How does a small helical protein grip a surface where exposed leucines and a phenylalanine lie beside arginines and histidines? It must cover the greasy side chains without leaving polar groups buried and unpaired. That is the problem this site on an Archangium polyketide cyclase poses for a 69-residue minibinder. All structures and binding effects here are computed, not measured.

Target: MVELEQSVLIRRPLAEVFALASDPKNDPDWSAVVEQVEATGPLGVGVHLIQRVHLLGRRAHVPVEVLEYEPPVRVVLRASIPHIQVMGWRLFEPAPDGTRVIFRTQARLSGLFTLTTPLFVRTARKHLEEDLGQLRRLLESASLPQPLQAT

Starting binder: ISLRDLAQIYANMVRIAQMIKDGASDEAIREAAEAMAEEMRGIGITGEPDRFARAAREFSQVLEPSPNN

Predicted complex (target, then binder):
Amino acid sequence: MVELEQSVLIRRPLAEVFALASDPKNDPDWSAVVEQVEATGPLGVGVHLIQRVHLLGRRAHVPVEVLEYEPPVRVVLRASIPHIQVMGWRLFEPAPDGTRVIFRTQARLSGLFTLTTPLFVRTARKHLEEDLGQLRRLLESASLPQPLQAT
Amino acid sequence: ISLRDLAQIYANMVRIAQMIKDGASDEAIREAAEAMAEEMRGIGITGEPDRFARAAREFSQVLEPSPNN
């Protein structure tokens, strides 16, 4: 069992941060790993998504299910592919000058992929850290929706 | 087991999975799995070639074919 958690403070209102960061359909805008997303409908419990991801020179399609959806504070996601099962929490808290965003990941590797667990942890932590940094930069550089004339 | 060894294990599994997705012959897949098993023994990890091939085949289900550009 792998558990990871990273947080970032984003100097934007809670509702604005939640609207962009809670919805996996927006992940291509800030994540280096997610290239494209298709979804069965608007974000909510029971919605299914397919994320096209790029890792280590390979492209894969990852099915994702929304397990919990509590605007403006929480989304819980589950992704399951052969040998790798992931639960993801996206948590949002008010802060004095913005919003604290917390991404928590729980993963289980199985079969021969279990041997690579320490590498998975190191790599996943690095990517999560980088992705949250880009998420902050995106939100702090623009409002949602982002008008072209606004700055 | 070092991070380099772990990266090699991961890279080998994904490479074989990609070969399978790209339509490699059963013979090519078997040879790659045997080569992986031999390489893993060199770093102290034992395992049957069939187990490596089976895991790679399962993972290949989610991969895209290699681009042809």

Swaps always refer to the binder. Each variant is built on and compared with the parent sequence, the best design so far.

## Variant 1

Binder E58 touches and hydrogen-bonds to target H83. How does E58V change predicted affinity?

Result: Predicted affinity falls, and the swap is dropped. No reliable bound structure emerges, but valine's side chain cannot hydrogen-bond, which may explain the loss.

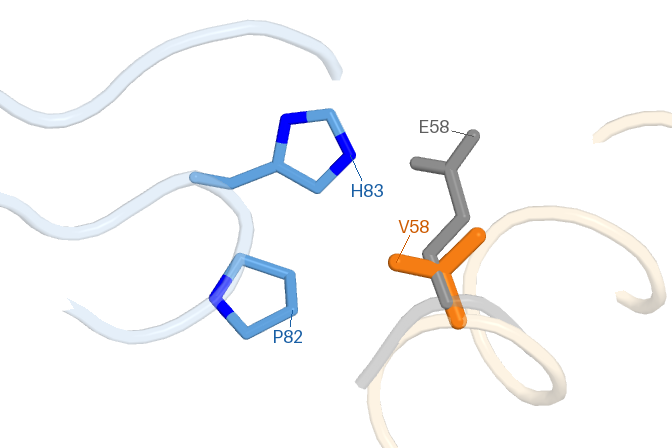
E58V near target P82 and H83, with the old side chain gray, the new one orange and target residues blue. These views use one predicted model apiece and draw its polar contacts as dashes; a bond that most other predictions lack is treated as absent in the text.

## Variant 2

Binder Q18 rests against target R58, and binder E58 against target H83. Does Q18F+E58V cost any binding?

Result: Yes, predicted binding weakens, and the parent sequence stays. The bound arrangement is uncertain. E58V is unfavorable alone, so this says little about Q18F.

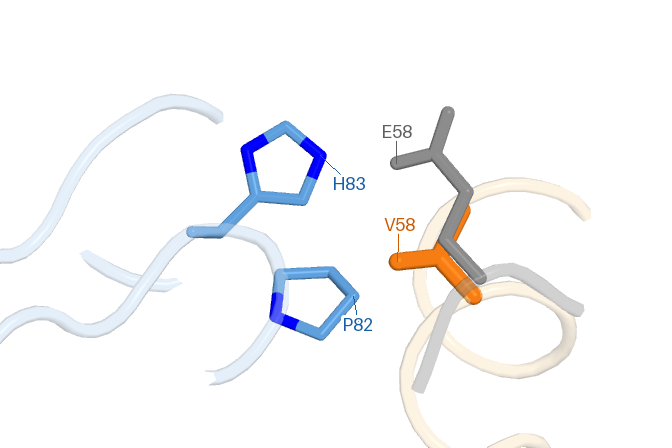
E58V beside target P82 and H83.

## Variant 3

Binder loop residue E64 forms a salt bridge with target R52, a hydrogen bond with target H61 and a backbone hydrogen bond with target R59. Does E64G raise, lower or preserve binding?

Result: It sharply lowers predicted binding and is discarded. The binder cannot be placed reliably. Glycine probably both sacrifices side-chain contact and loosens the loop.

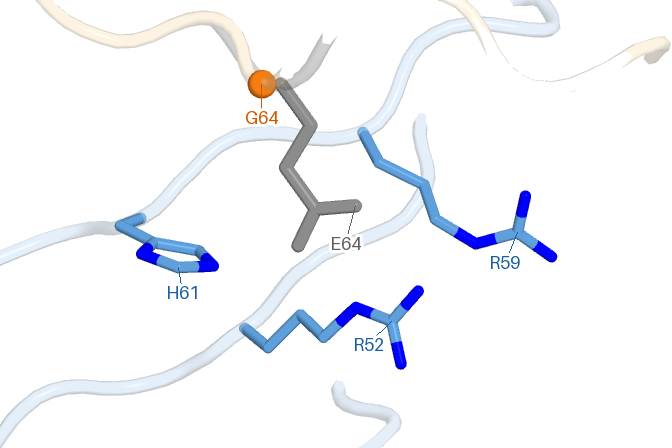
E64G overlaid on the parent's pose, with target R52, R59 and H61.

## Variant 4

Binder A7 grazes target L119, while binder R51 lies against target L112. What does A7S+R51M do to predicted affinity?

Result: Predicted affinity holds about steady, and neither swap is kept. Both contacts persist, suggesting that position 51 touches the leucine through its carbon chain and needs no charge.

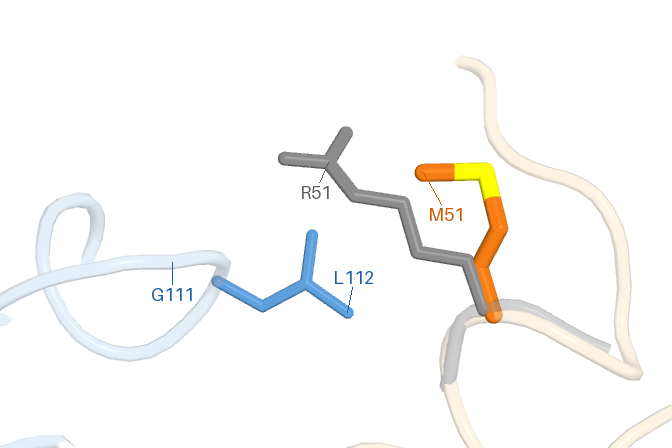
R51M beside target G111 and L112.

## Variant 5

Binder L6 contacts target P118, and binder R51 contacts target L112. Is there a binding cost to L6W+R51F?

Result: Yes, modelled binding declines, so the pair is dropped. Bulky rings may crowd the target helix, but there is no dependable structure, and neither swap can be singled out.

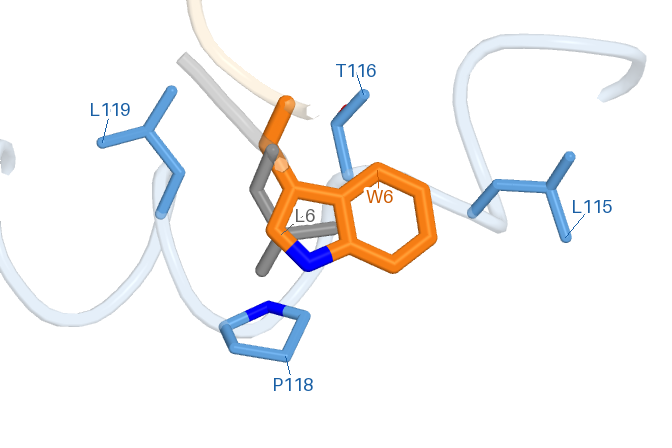
L6W with target L115, T116, P118 and L119.

## Variant 6

Binder Y10 touches target L56, F113, T116 and L119; binder E64 engages target R52, R59 and H61. Does Y10K+E64T raise, lower or preserve binding?

Result: It greatly lowers predicted binding, leaves the pose unresolved and is rejected. Lysine may bring charge into a greasy patch, and threonine may be too short to replace glutamate.

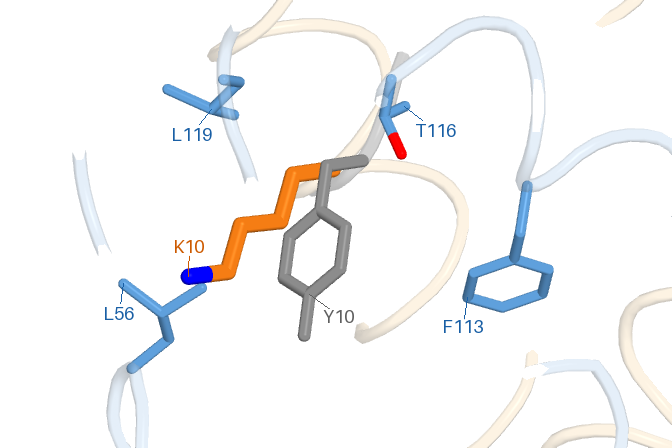
Y10K overlaid on the parent's pose, with target L56, F113, T116 and L119.

## Variant 7

L6, in the binder's first helix, leans on target P118. How does predicted affinity respond to L6S?

Result: Predicted affinity rises greatly, and this becomes the parent sequence. Serine fits against target T116 and P118 and hydrogen-bonds to the backbone of target L119. Binder L3 gains contact with target L119 and binder I9 with target L115, while binder Y10 loses target F113. A small polar residue probably lets the helices settle together.

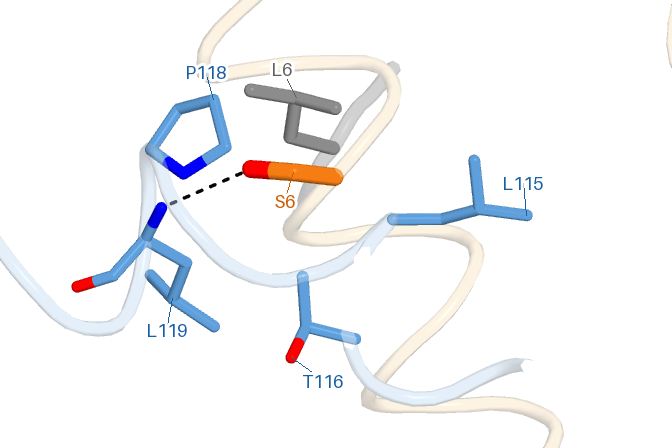
L6S with target L115, T116, P118 and L119.

## Variant 8

Binder loop residue G47 has no steady target contact, and binder A55 only brushes target H83, L112 and F113. Does G47V+A55E cost anything?

Result: No, predicted binding improves, and both swaps join the parent sequence. Valine reaches target L112. Glutamate contacts target H83, G111 and L112, hydrogen-bonding to the L112 backbone. Nonpolar cover, an acceptor at the start of the target helix, or both could explain the gain.

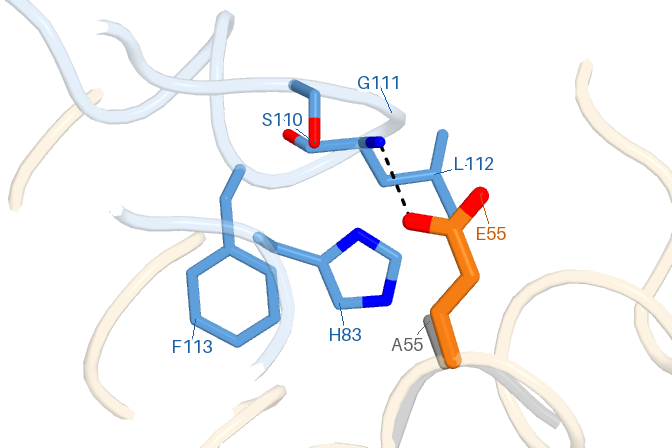
A55E with target H83, S110, G111, L112 and F113.

## Variant 9

Binder E38 has no lasting target contact. Binder V62 touches target I81 and pairs backbones with target H61. Does E38R+V62N raise, lower or preserve binding?

Result: It roughly preserves predicted binding and is not adopted. Asparagine keeps both contacts and adds a hydrogen bond to the target H61 backbone. Binder Q18 gains one to target R58, while binder S6 loses one to the target T116 backbone, acquired in the previous variant. These changes may offset each other.

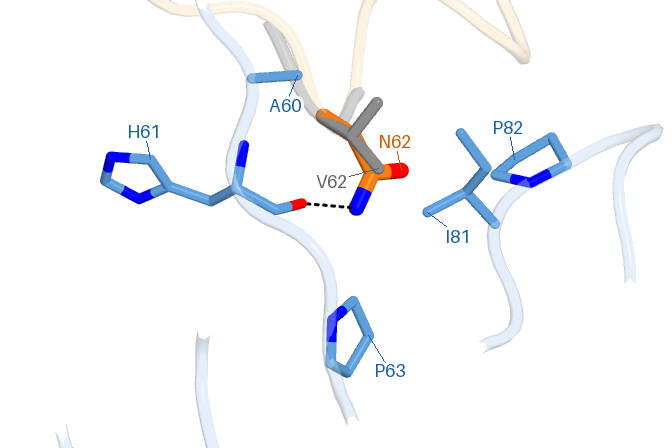
V62N with target A60, H61, P63, I81 and P82.

## Variant 10

Binder Q18 meets target R58, and binder F59 nestles against target I81 and F113. What happens to predicted affinity with Q18F+F59P?

Result: Predicted affinity falls steeply, with no trustworthy pose, and the parent sequence stands. Proline removes the aromatic ring and probably distorts the third helix, though its effect is not isolated.

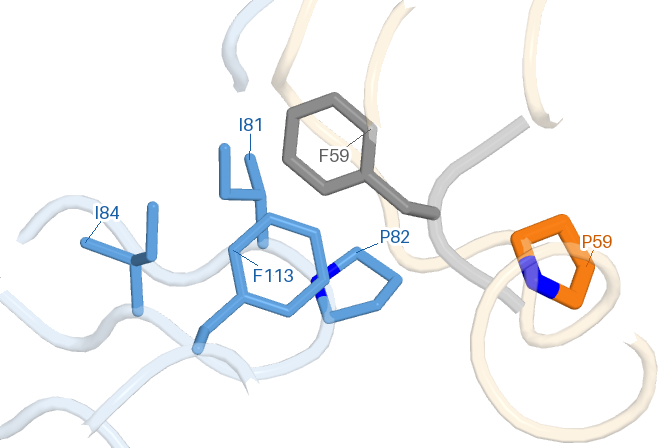
F59P overlaid on the parent's pose, with target I81, P82, I84 and F113.

## Variant 11

Binder F52 covers target L112, while binder F59 meets target I81 and F113. Does F52N+F59P cost binding?

Result: Yes, much predicted binding is lost, and the pair is discarded. Placement is again uncertain. The shared proline is a likely cause, but asparagine may also suit the target leucine poorly.

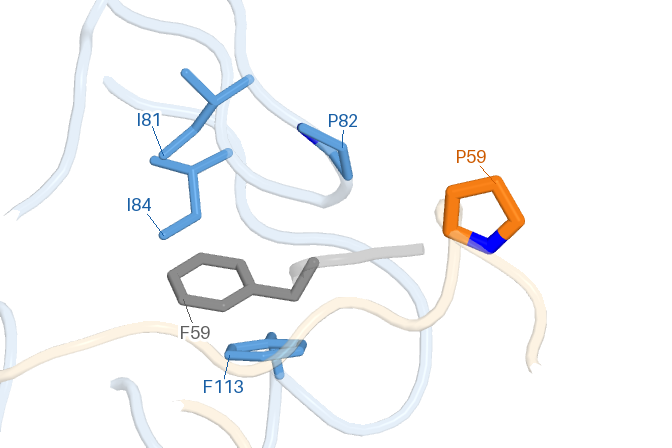
F59P superimposed on the parent's pose, near target I81, P82, I84 and F113.

## Variant 12

Binder Y10 now touches target L56, T116 and L119, and binder R51 touches target L112. Does Y10A+R51V raise, lower or preserve binding?

Result: It approximately preserves predicted binding; the parent sequence stays. Alanine retains only target T116, and valine retains target L112. Binder V14 reaches target L56 and binder F59 reaches target L55, perhaps compensating for the missing ring.

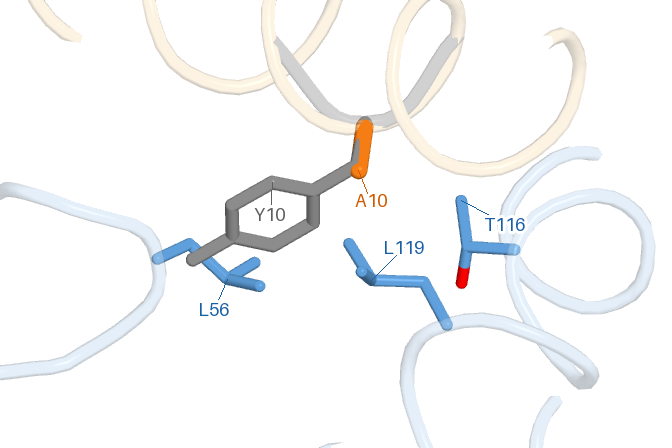
Y10A with target L56, T116 and L119.

## Variant 13

Binder E55 hydrogen-bonds to the target L112 backbone, and binder E58 to target H83. How does E55K+E58V alter predicted affinity?

Result: Predicted affinity falls sharply, so neither swap is kept. Lysine touches target H83 and bonds to it through its own backbone, but loses target G111 and L112. Valine meets target P82 instead of H83, and binder R51 loses target L112. Removing both glutamates' hydrogen-bond acceptors probably loosens this region.

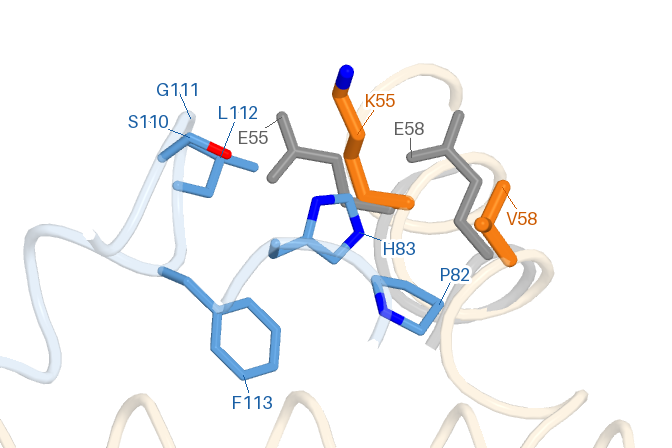
E55K+E58V with target P82, H83, S110, G111, L112 and F113.

## Variant 14

Binder F59 contacts target I81 and F113; binder V62 contacts target H61 and I81. Does F59I+V62I carry a cost?

Result: Yes, predicted binding weakens, and the pair is dropped. Binder I59 keeps target F113 but trades I81 for P82 and H83. Binder I62 adds target A60, and binder E58 shifts its packing from target H83 to P82. Isoleucine may fill the ring's space poorly, although either swap could be responsible.

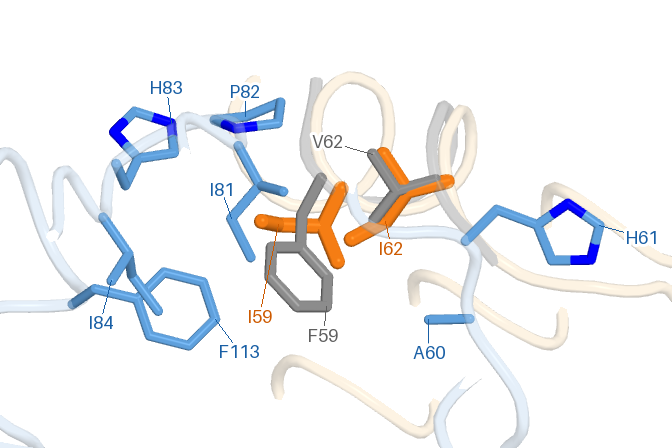
F59I+V62I with target A60, H61, I81, P82, H83, I84 and F113.

## Variant 15

Binder Y10 lies against target L56, T116 and L119, and binder F52 against target L112. Does Y10A+F52I raise, lower or preserve binding?

Result: It raises predicted binding, and both swaps enter the parent sequence. Alanine keeps target T116 and isoleucine keeps target L112. Binder V14 and F59 again reach target L56 and L55, respectively. Comparison with Y10A+R51V hints that F52I helps, but the backgrounds differ at position 51, and the contacts do not explain the difference.

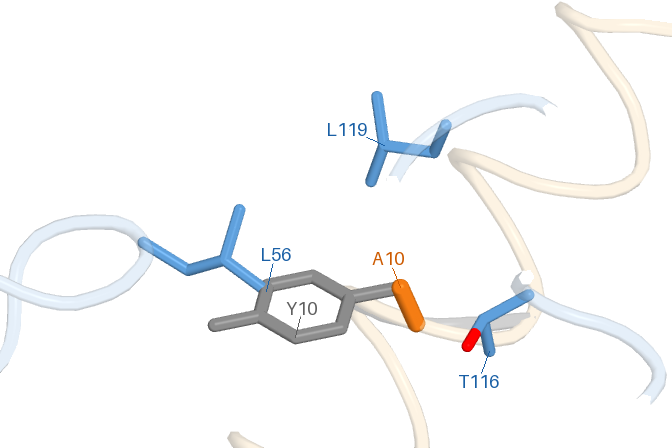
Y10A beside target L56, T116 and L119.

## Variant 16

Binder E64 sits against target R52, R59 and H61, forming a salt bridge with R52. What does E64Y do to predicted affinity?

Result: Predicted affinity holds about steady, and glutamate stays. Tyrosine loses the salt bridge and the hydrogen bond to target H61, but keeps the packing and backbone pairing and adds target A60. Binder V62 gains a backbone hydrogen bond to target H61. Given the losses in the glycine and threonine variants, reach may matter more than charge.

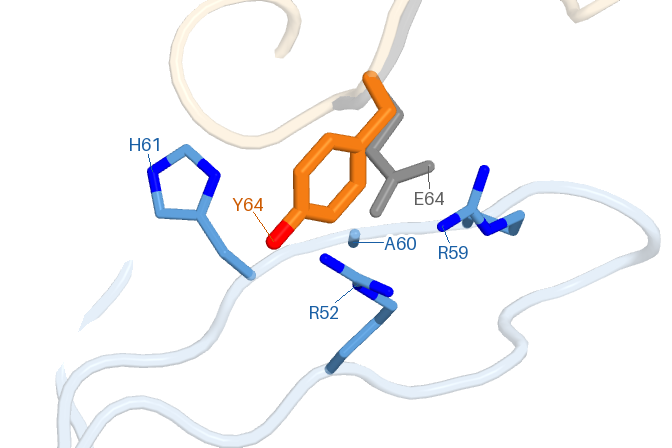
E64Y with target R52, R59, A60 and H61.

## What the predictions favor

The best design is variant 15, carrying L6S+Y10A+G47V+F52I+A55E. It has a confidently modelled interface and is predicted to bind far better than the start.

Final binder: ISLRDSAQIAANMVRIAQMIKDGASDEAIREAAEAMAEEMRGIGITVEPDRIAREAREFSQVLEPSPNN

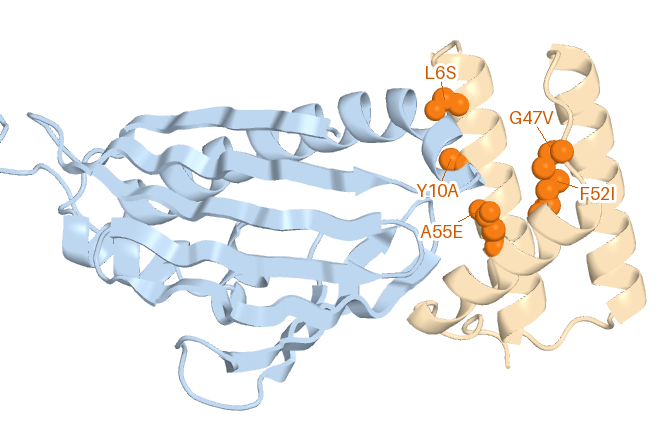
The final complex, with the target pale blue, the binder pale orange and side chains that differ from the start as orange spheres.

In the binder's first helix, the predictions favor a small hydrogen-bonding residue at position 6, where serine meets the backbone of target L115, T116 and L119. Nonpolar binder L3, I9, M13 and V14 supply the surrounding packing, and alanine suffices at position 10.

Around target L112, they favor aliphatic side chains at binder positions 47 and 52, while position 51 is fairly tolerant. Binder glutamates 55 and 58 provide acceptors for the target L112 backbone and H83, and binder F59 spans target L55, I81 and F113. Binder positions 62 and 64 pair with the target strand's backbone, with glutamate or tyrosine suitable at 64.

The predictions argue against valine at binder position 58 and glycine at 64. Less directly, because these swaps came in pairs, they disfavor a bulky ring at 6, lysine at 55, and proline or isoleucine at 59.